The starting design was an antibody Fv set against the PH domain of human Pleckstrin homology domain-containing family J member 1. All structures and changes in binding described here were predicted, and none was measured.

Target sequence: PAEMAAELGMRGPKKGSVLKRRLVKLVVNFLFYFRTDEAEPVGALLLERCRVVREEPGTFSISFIEDPERKYHFECSSEEQCQEWMEALRRASY

Starting design: VH: EVQLVQSGAEVKKPGASVKVSCKASGYNFTSYAIHWVRQAPGQGLEWIGGIIPLVGTKFYRRKFQGRVTMTADTSTSTVYMELSSLRSEDTAVYYCARPPDGYPSANAYWGQGTLVTVSS VL: DVQVTQSPSSLSASVGDRVTITCRSSQSLSDDAIDSSLSWYLHKPGKAPQLLIYEDTNRASGVPDRFSGSGSGTDFTLTISSLQPEDFATYYCQQDIDGISTFGQGTKVEIK

The two are predicted to dock like this:
Amino acid sequence: PAEMAAELGMRGPKKGSVLKRRLVKLVVNFLFYFRTDEAEPVGALLLERCRVVREEPGTFSISFIEDPERKYHFECSSEEQCQEWMEALRRASY
Amino acid sequence: EVQLVQSGAEVKKPGASVKVSCKASGYNFTSYAIHWVRQAPGQGLEWIGGIIPLVGTKFYRRKFQGRVTMTADTSTSTVYMELSSLRSEDTAVYYCARPPDGYPSANAYWGQGTLVTVSS
Amino acid sequence: DVQVTQSPSSLSASVGDRVTITCRSSQSLSDDAIDSSLSWYLHKPGKAPQLLIYEDTNRASGVPDRFSGSGSGTDFTLTISSLQPEDFATYYCQQDIDGISTFGQGTKVEIK
């Protein structure tokens, strides 16, 4: 059971990564991501020792303190959604 | 002090199933995935799949889809890997492993291995 | 499925030699993947594998600095700057693409 779920734009840390639509689910301190047509996650992030930062209006990132180059970008559908996600992710990382 | 302790060796006939356990200690069991890797005699390492105990989310290599089931028991901090319809080529040492701190993958802490022998 | 190929399959070396092992995947990050990473392991008979490098270049805890990882995309290298007696073993790379992992076939490093 997810604490929060939404379709967001998501992009990984490696060069050449492009924004992709993913169903993203927050469960305690895991952030799972799914292809939109699949029931099983294709990956997950462990929200431990991470920093959640606003990048652009409606866009935030998650980076990791001991590996700052490991940075994932997310695009929300509104500024309000972005704020809701950032608050939830910061709380989950504690 | 992270420790993964596996169940003992098994001998099985073709067509049977085997269930290997992996008991974790020394960390918050639900905060990390457990992966299963095997090595058949004379062969390299082969990743089978992984499970995230918090919600029971599983990732299986396609080759094993339909034959492998991974489960977790949070009350005993134990993960199980069950492989069904065994064949002689499933003879291998099976390892459980946990990722490095803060990561969902890679294998930093390893169990001692469980030899599963499939023979007629 | 991504195929991961190591080279060489085996090599002979002396203590003190610089050793390089390469790992090549059949494809780089695809349009459907968010993330990928490459790990390196040391494996000796009768023992569990030991993680050396994860996330392409991060040295695992307790691993000596003579081990280093480099590369990106489809080509990765493990370097042992000065081979020690305890380094004779089989080495594996492992590519993770999102939640799915694939090991290379291994490279056996033997004493010359």

Residues are numbered sequentially along each chain, not by an antibody scheme. In CDR-H2, heavy-chain I52, L54, V55 and T57 covered a hydrophobic patch around target F30 and F32. In CDR-L1, light-chain I34 nestled among target M10, K20, R22, Y33 and Y72, while CDR-L3 met the strand carrying target V42. CDR-H3 lay by the target loop bearing D67 and R70. Light-chain D32 and D56 formed salt bridges with target R35 and K14, respectively. This design was the first reference, the running best against which each round was judged.

## Round 1: heavy-chain 52 and 103, light-chain 35

The substitutions were I to L at heavy-chain position 52, Y to F at heavy-chain position 103 and D to I at light-chain position 35. Computed binding fell sharply, and the reference stayed.

The variant could not be placed reliably, so only the old contacts offered clues. Heavy-chain Y103 had hydrogen-bonded to target D67, and light-chain D35 to target Y72. Neither replacement side chain could make such a bond, but the loss could not be assigned to any one substitution.

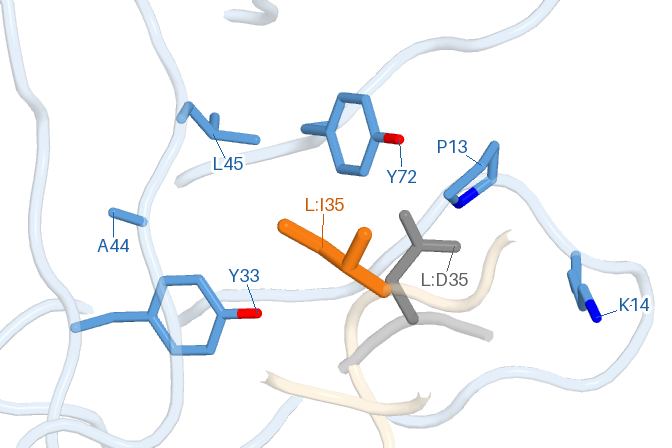
Light-chain D to I at position 35 near target P13, K14 and Y72, with the old side chain gray, the new one orange and target residues blue. Only one of the repeated predictions is pictured each time, with dashes for its possible hydrogen bonds; the text counts only contacts that most of the models share.

## Round 2: light-chain 99

With G to D at light-chain position 99, the design was predicted to bind better and became the reference.

This CDR-L3 residue kept its backbone hydrogen bond to target V42 and now also rested against V42 and G43. The added contact, and perhaps a backbone less flexible than glycine's, apparently outweighed the loss of packing between light-chain D32 and target R35.

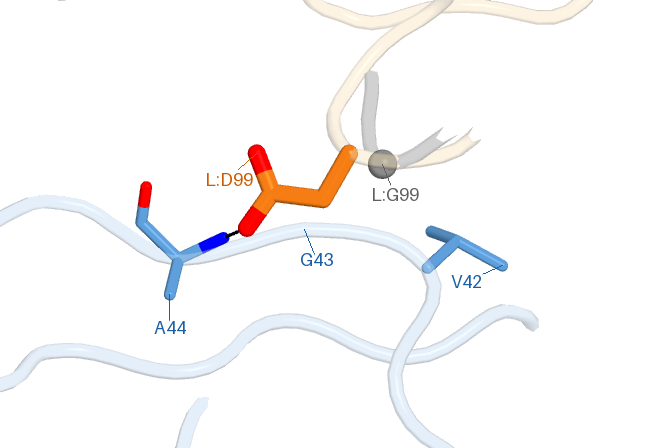
Light-chain G to D at position 99, with target V42, G43 and A44.

## Round 3: heavy-chain 33 and 54, light-chain 100

This round combined A to L at heavy-chain position 33, L to A at heavy-chain position 54 and I to Y at light-chain position 100. The result was a predicted gain, and all three were carried forward.

Light-chain I100 had made no lasting contact, whereas the tyrosine reached target V42 and hydrogen-bonded to the backbone of P41. Heavy-chain 33 stayed off the target, and heavy-chain A54 only grazed target F30, where leucine had covered both V28 and F30. The tyrosine seemed the likeliest contributor, though this round did not isolate it.

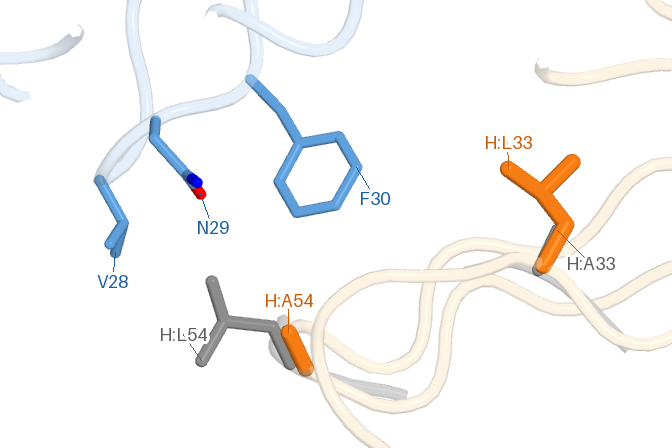
Heavy-chain L to A at position 54 and A to L at position 33, with target V28, N29 and F30.

## Round 4: heavy-chain 30, 103 and 104

The heavy chain took T to M at position 30, Y to R at position 103 and P to Y at position 104. Computed binding was about the same, and none was kept.

Heavy-chain 30 remained at the fringe of target F30. In CDR-H3, R103 formed a salt bridge with target D67 but gave up the tyrosine's contact with R70, while heavy-chain Y104 reached target L46. Elsewhere, hydrogen bonds to target R70 and P41 and a salt bridge to K14 disappeared, so gains and losses may have cancelled.

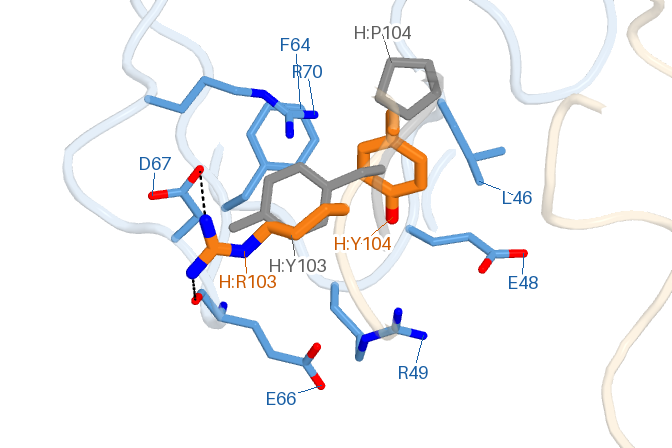
Heavy-chain P to Y at position 104 and Y to R at position 103, with target L46, D67 and R70.

## Round 5: light-chain 35, 37 and 99

The light chain took D to K at position 35, S to D at position 37 and D to M at position 99. This variant was expected to be a much weaker binder and was dropped.

No dependable binding arrangement emerged. In the reference, light-chain D35 had hydrogen-bonded to target Y72 and paired with K14, which a lysine would plausibly repel. Light-chain S37 had only brushed that target lysine, and light-chain D99 had lain along target V42 to A44. Both large losses so far involved replacing light-chain D35, which was suggestive, although other substitutions accompanied it each time.

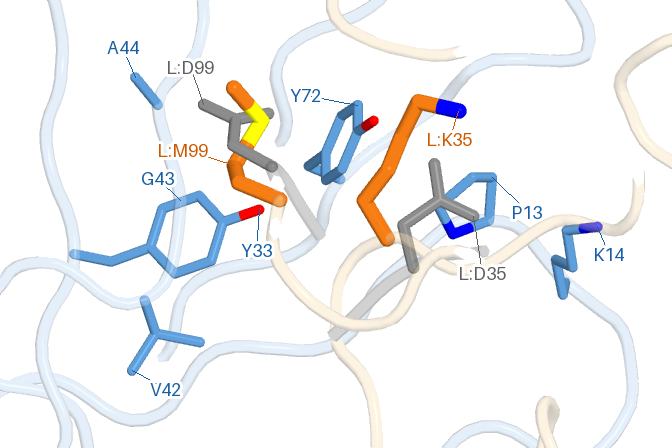
Light-chain D to M at position 99 and D to K at position 35, with target K14, V42, G43 and Y72.

## Round 6: light-chain 38

L to F at light-chain position 38 left predicted binding essentially unchanged, and leucine stayed. Neither side chain made a sustained contact with the target, so the larger ring presumably had nothing to add.

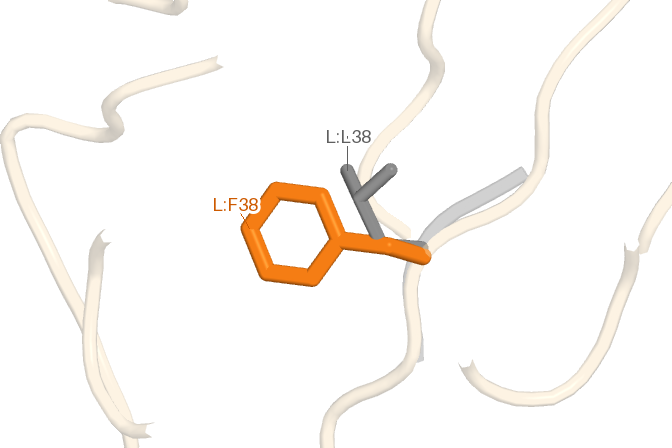
Light-chain L to F at position 38, with no target residue near enough to draw.

## Round 7: light-chain 99

After D to Y at light-chain position 99, the design was about as likely to bind, by the model, and the reference held.

Tyrosine preserved the hydrogen bonds to the backbone of target V42 and A44 and added packing against A44, but light-chain Y100 lost its bond to target P41. That such different side chains fared alike suggested that backbone pairing mattered more here than charge.

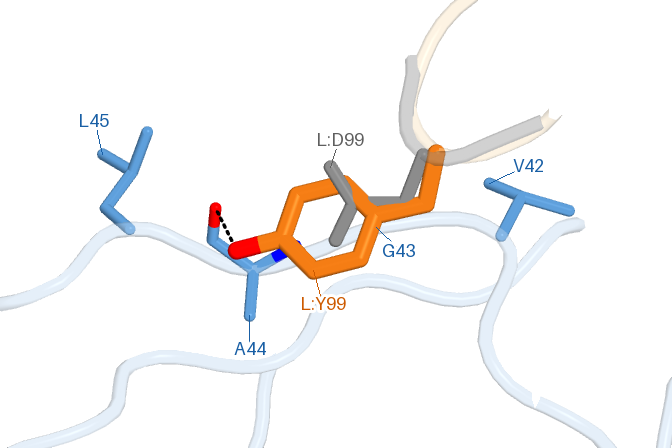
Light-chain D to Y at position 99, with target V42, G43, A44 and L45.

## Round 8: heavy-chain 102

G to Q at heavy-chain position 102 raised computed binding, and the variant became the reference.

The glutamine's own contacts did not explain this: it only skimmed target E66 and D67, and the glycine's backbone bond to target R70 was gone. Hydrogen bonds from heavy-chain Y103 to target D67 and light-chain Y100 to target P41 also went. However, heavy-chain A54, F59 and P104 settled against target F30, V42 and R70, respectively, so the benefit may have come from closer seating overall.

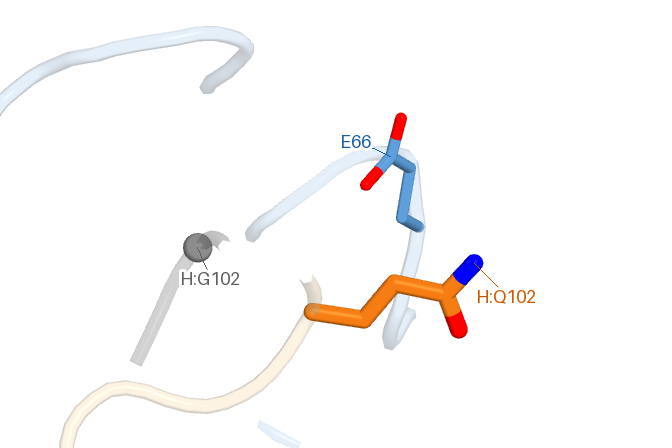
Heavy-chain G to Q at position 102, with target E66.

## Round 9: light-chain 34

With I to M at light-chain position 34, the design was predicted to bind worse, so isoleucine was retained.

Methionine still touched target M10, K20, R22 and Y33 but missed Y72, and neighbouring light-chain D35 lost its hydrogen bond to that tyrosine. New hydrogen bonds elsewhere evidently did not compensate. The compact, β-branched isoleucine probably fitted this pocket better than a flexible, unbranched chain.

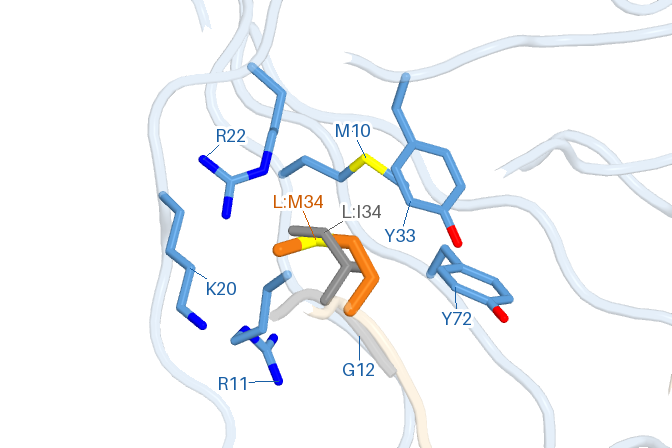
Light-chain I to M at position 34, among target M10, K20, R22, Y33 and Y72.

## Round 10: light-chain 30

S to R at light-chain position 30 brought no clear predicted gain or loss and was not kept. Serine had been marginally in contact with target K20, and arginine found no stable partner, as might be expected at the rim of an interface.

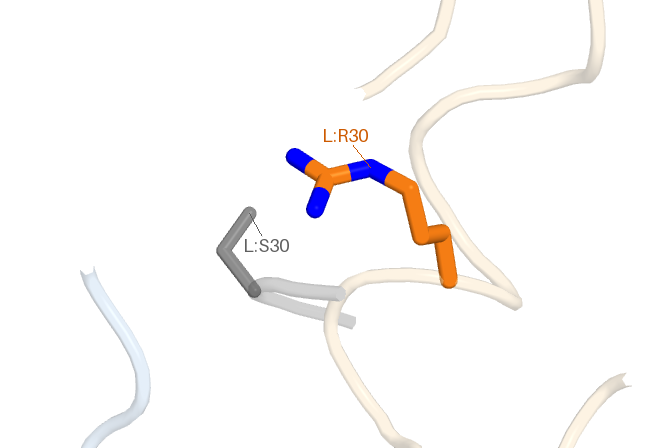
Light-chain S to R at position 30, with the old binder laid onto the new pose and no target residue near enough to draw.

## Round 11: heavy-chain 104, light-chain 30 and 34

P to Y at heavy-chain position 104 came with S to D at light-chain position 30 and I to L at light-chain position 34. Computed binding went down, and the reference stood.

Heavy-chain Y104 hydrogen-bonded to target D67, but both it and heavy-chain Y103 ceased to lean on target R70. Light-chain D30 made no lasting contact, and light-chain L34 lost target R22 and Y72. That echoed the methionine result, though the CDR-H3 rearrangement could also have contributed.

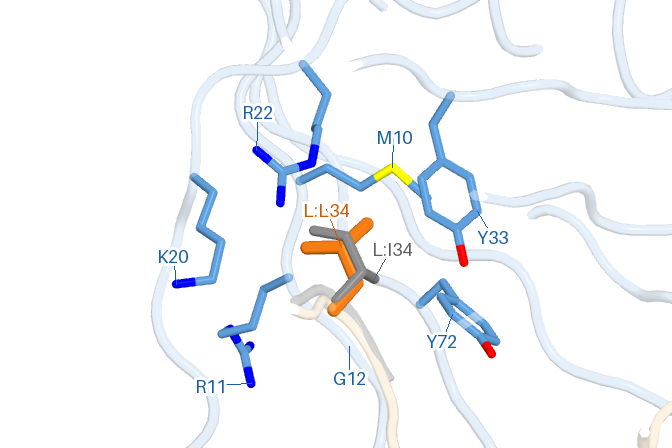
Light-chain I to L at position 34, among target M10, K20, R22, Y33 and Y72.

## Round 12: light-chain 100

Y to M at light-chain position 100 gave a predicted loss, and tyrosine stayed.

The ring had rested on target V42, whereas methionine did not engage the target. Because the bond to target P41 was already absent from the reference, the tyrosine's value probably lay in its packing. This supported the reading of round 3.

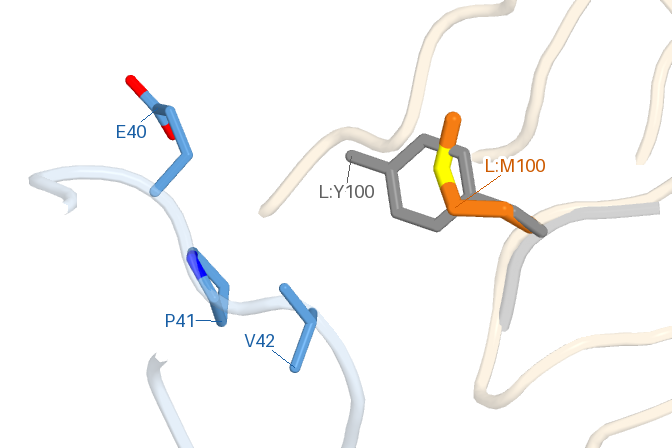
Light-chain Y to M at position 100, with target E40, P41 and V42.

## Round 13: heavy-chain 52

I to L at heavy-chain position 52, now made alone, was predicted to bind about equally well and was not adopted.

Both isomers lay against target F30 and F32, so this patch seemed tolerant of altered branching. The large loss in round 1 therefore more likely came from the other substitutions, although the background had since changed.

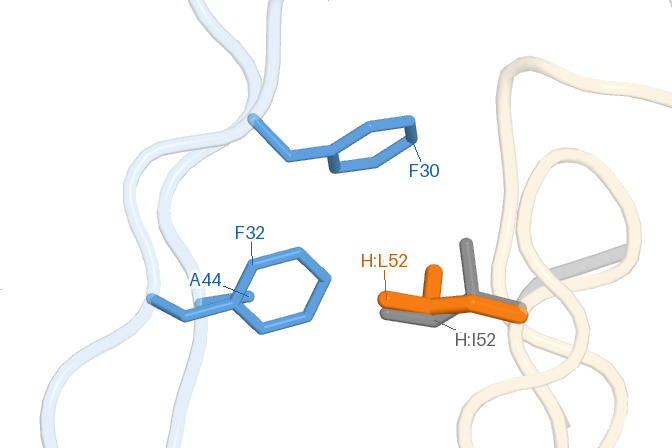
Heavy-chain I to L at position 52, with target F30, F32 and A44.

## Round 14: light-chain 36

With S to N at light-chain position 36, computed binding held level, and serine remained. Both residues hydrogen-bonded to target K14 through their own backbone, which probably explained why the side chain mattered little.

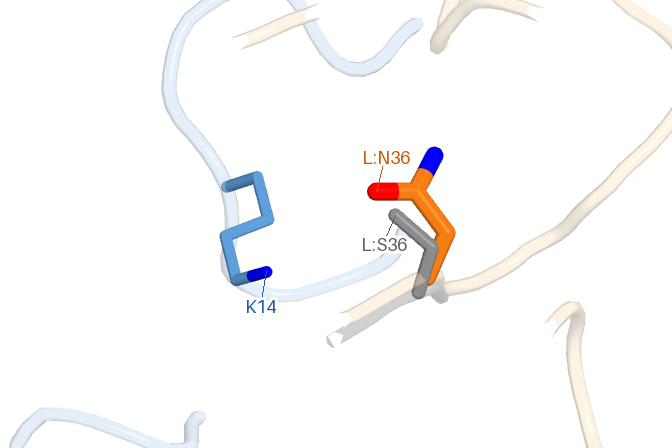
Light-chain S to N at position 36, with target K14.

## Round 15: heavy-chain 104

P to E at heavy-chain position 104 made the design far less likely to bind, by the model, and was discarded.

Proline had sat against target R70, and the variant yielded no trustworthy pose. Glutamate might seem a natural partner for arginine, but the same target loop carried E66 and D67, with light-chain E55 already close by. Charge repulsion was a plausible cause. Losing proline's rigidity seemed insufficient alone, since neither variant with tyrosine here had fallen so far.

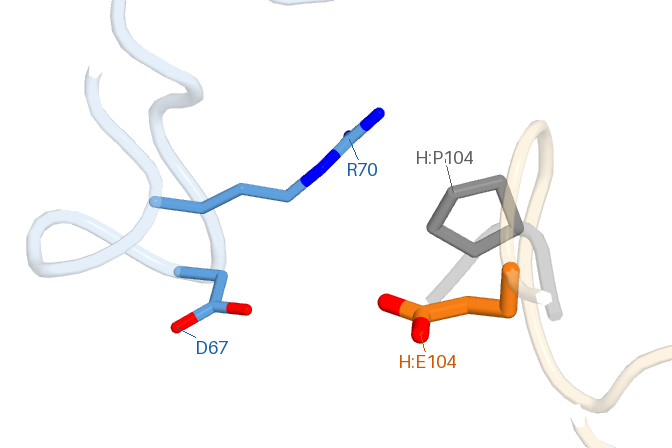
Heavy-chain P to E at position 104, with the variant laid onto the earlier design's pose beside target D67 and R70.

## The resulting design

The best design was the one from round 8, expected to be a much stronger binder than the start and modelled with a confident interface. It carried heavy-chain L33, A54 and Q102 and light-chain D99 and Y100.

Final design: VH: EVQLVQSGAEVKKPGASVKVSCKASGYNFTSYLIHWVRQAPGQGLEWIGGIIPAVGTKFYRRKFQGRVTMTADTSTSTVYMELSSLRSEDTAVYYCARPPDQYPSANAYWGQGTLVTVSS VL: DVQVTQSPSSLSASVGDRVTITCRSSQSLSDDAIDSSLSWYLHKPGKAPQLLIYEDTNRASGVPDRFSGSGSGTDFTLTISSLQPEDFATYYCQQDIDDYSTFGQGTKVEIK

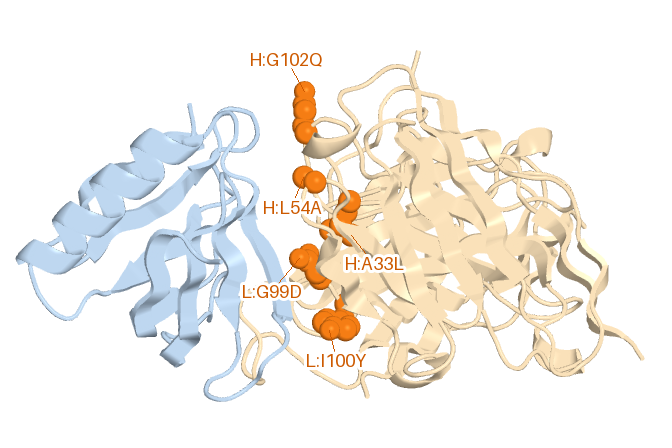
The whole final complex, with the target pale blue, the binder pale orange and side chains that differ from the start as orange spheres.

Against this target, the predictions favored isoleucine at light-chain 34, filling the pocket as far as target Y72, in preference to methionine and possibly leucine. Around it, acidic light-chain residues 32 and 56 complemented target R22, R35 and K14, and aspartate at light-chain 35 appeared worth keeping, though it was never changed alone. In CDR-L3, they favored backbone pairing with target V42 from light-chain 99, where aspartate beat glycine and tyrosine did about as well as aspartate, together with a tyrosine ring at light-chain 100.

On the heavy chain, the predictions favored hydrophobic cover for target F30 and F32, with either isoleucine or leucine at position 52. In CDR-H3, they favored glutamine over glycine at 102, with Y103 and P104 resting against target R70. They argued against glutamate at heavy-chain 104 and, less directly, against a hydrophobic or positive residue at light-chain 35. The substitutions made alone at light-chain 30, 36 and 38, where side chains hardly engaged the target, offered no predicted benefit.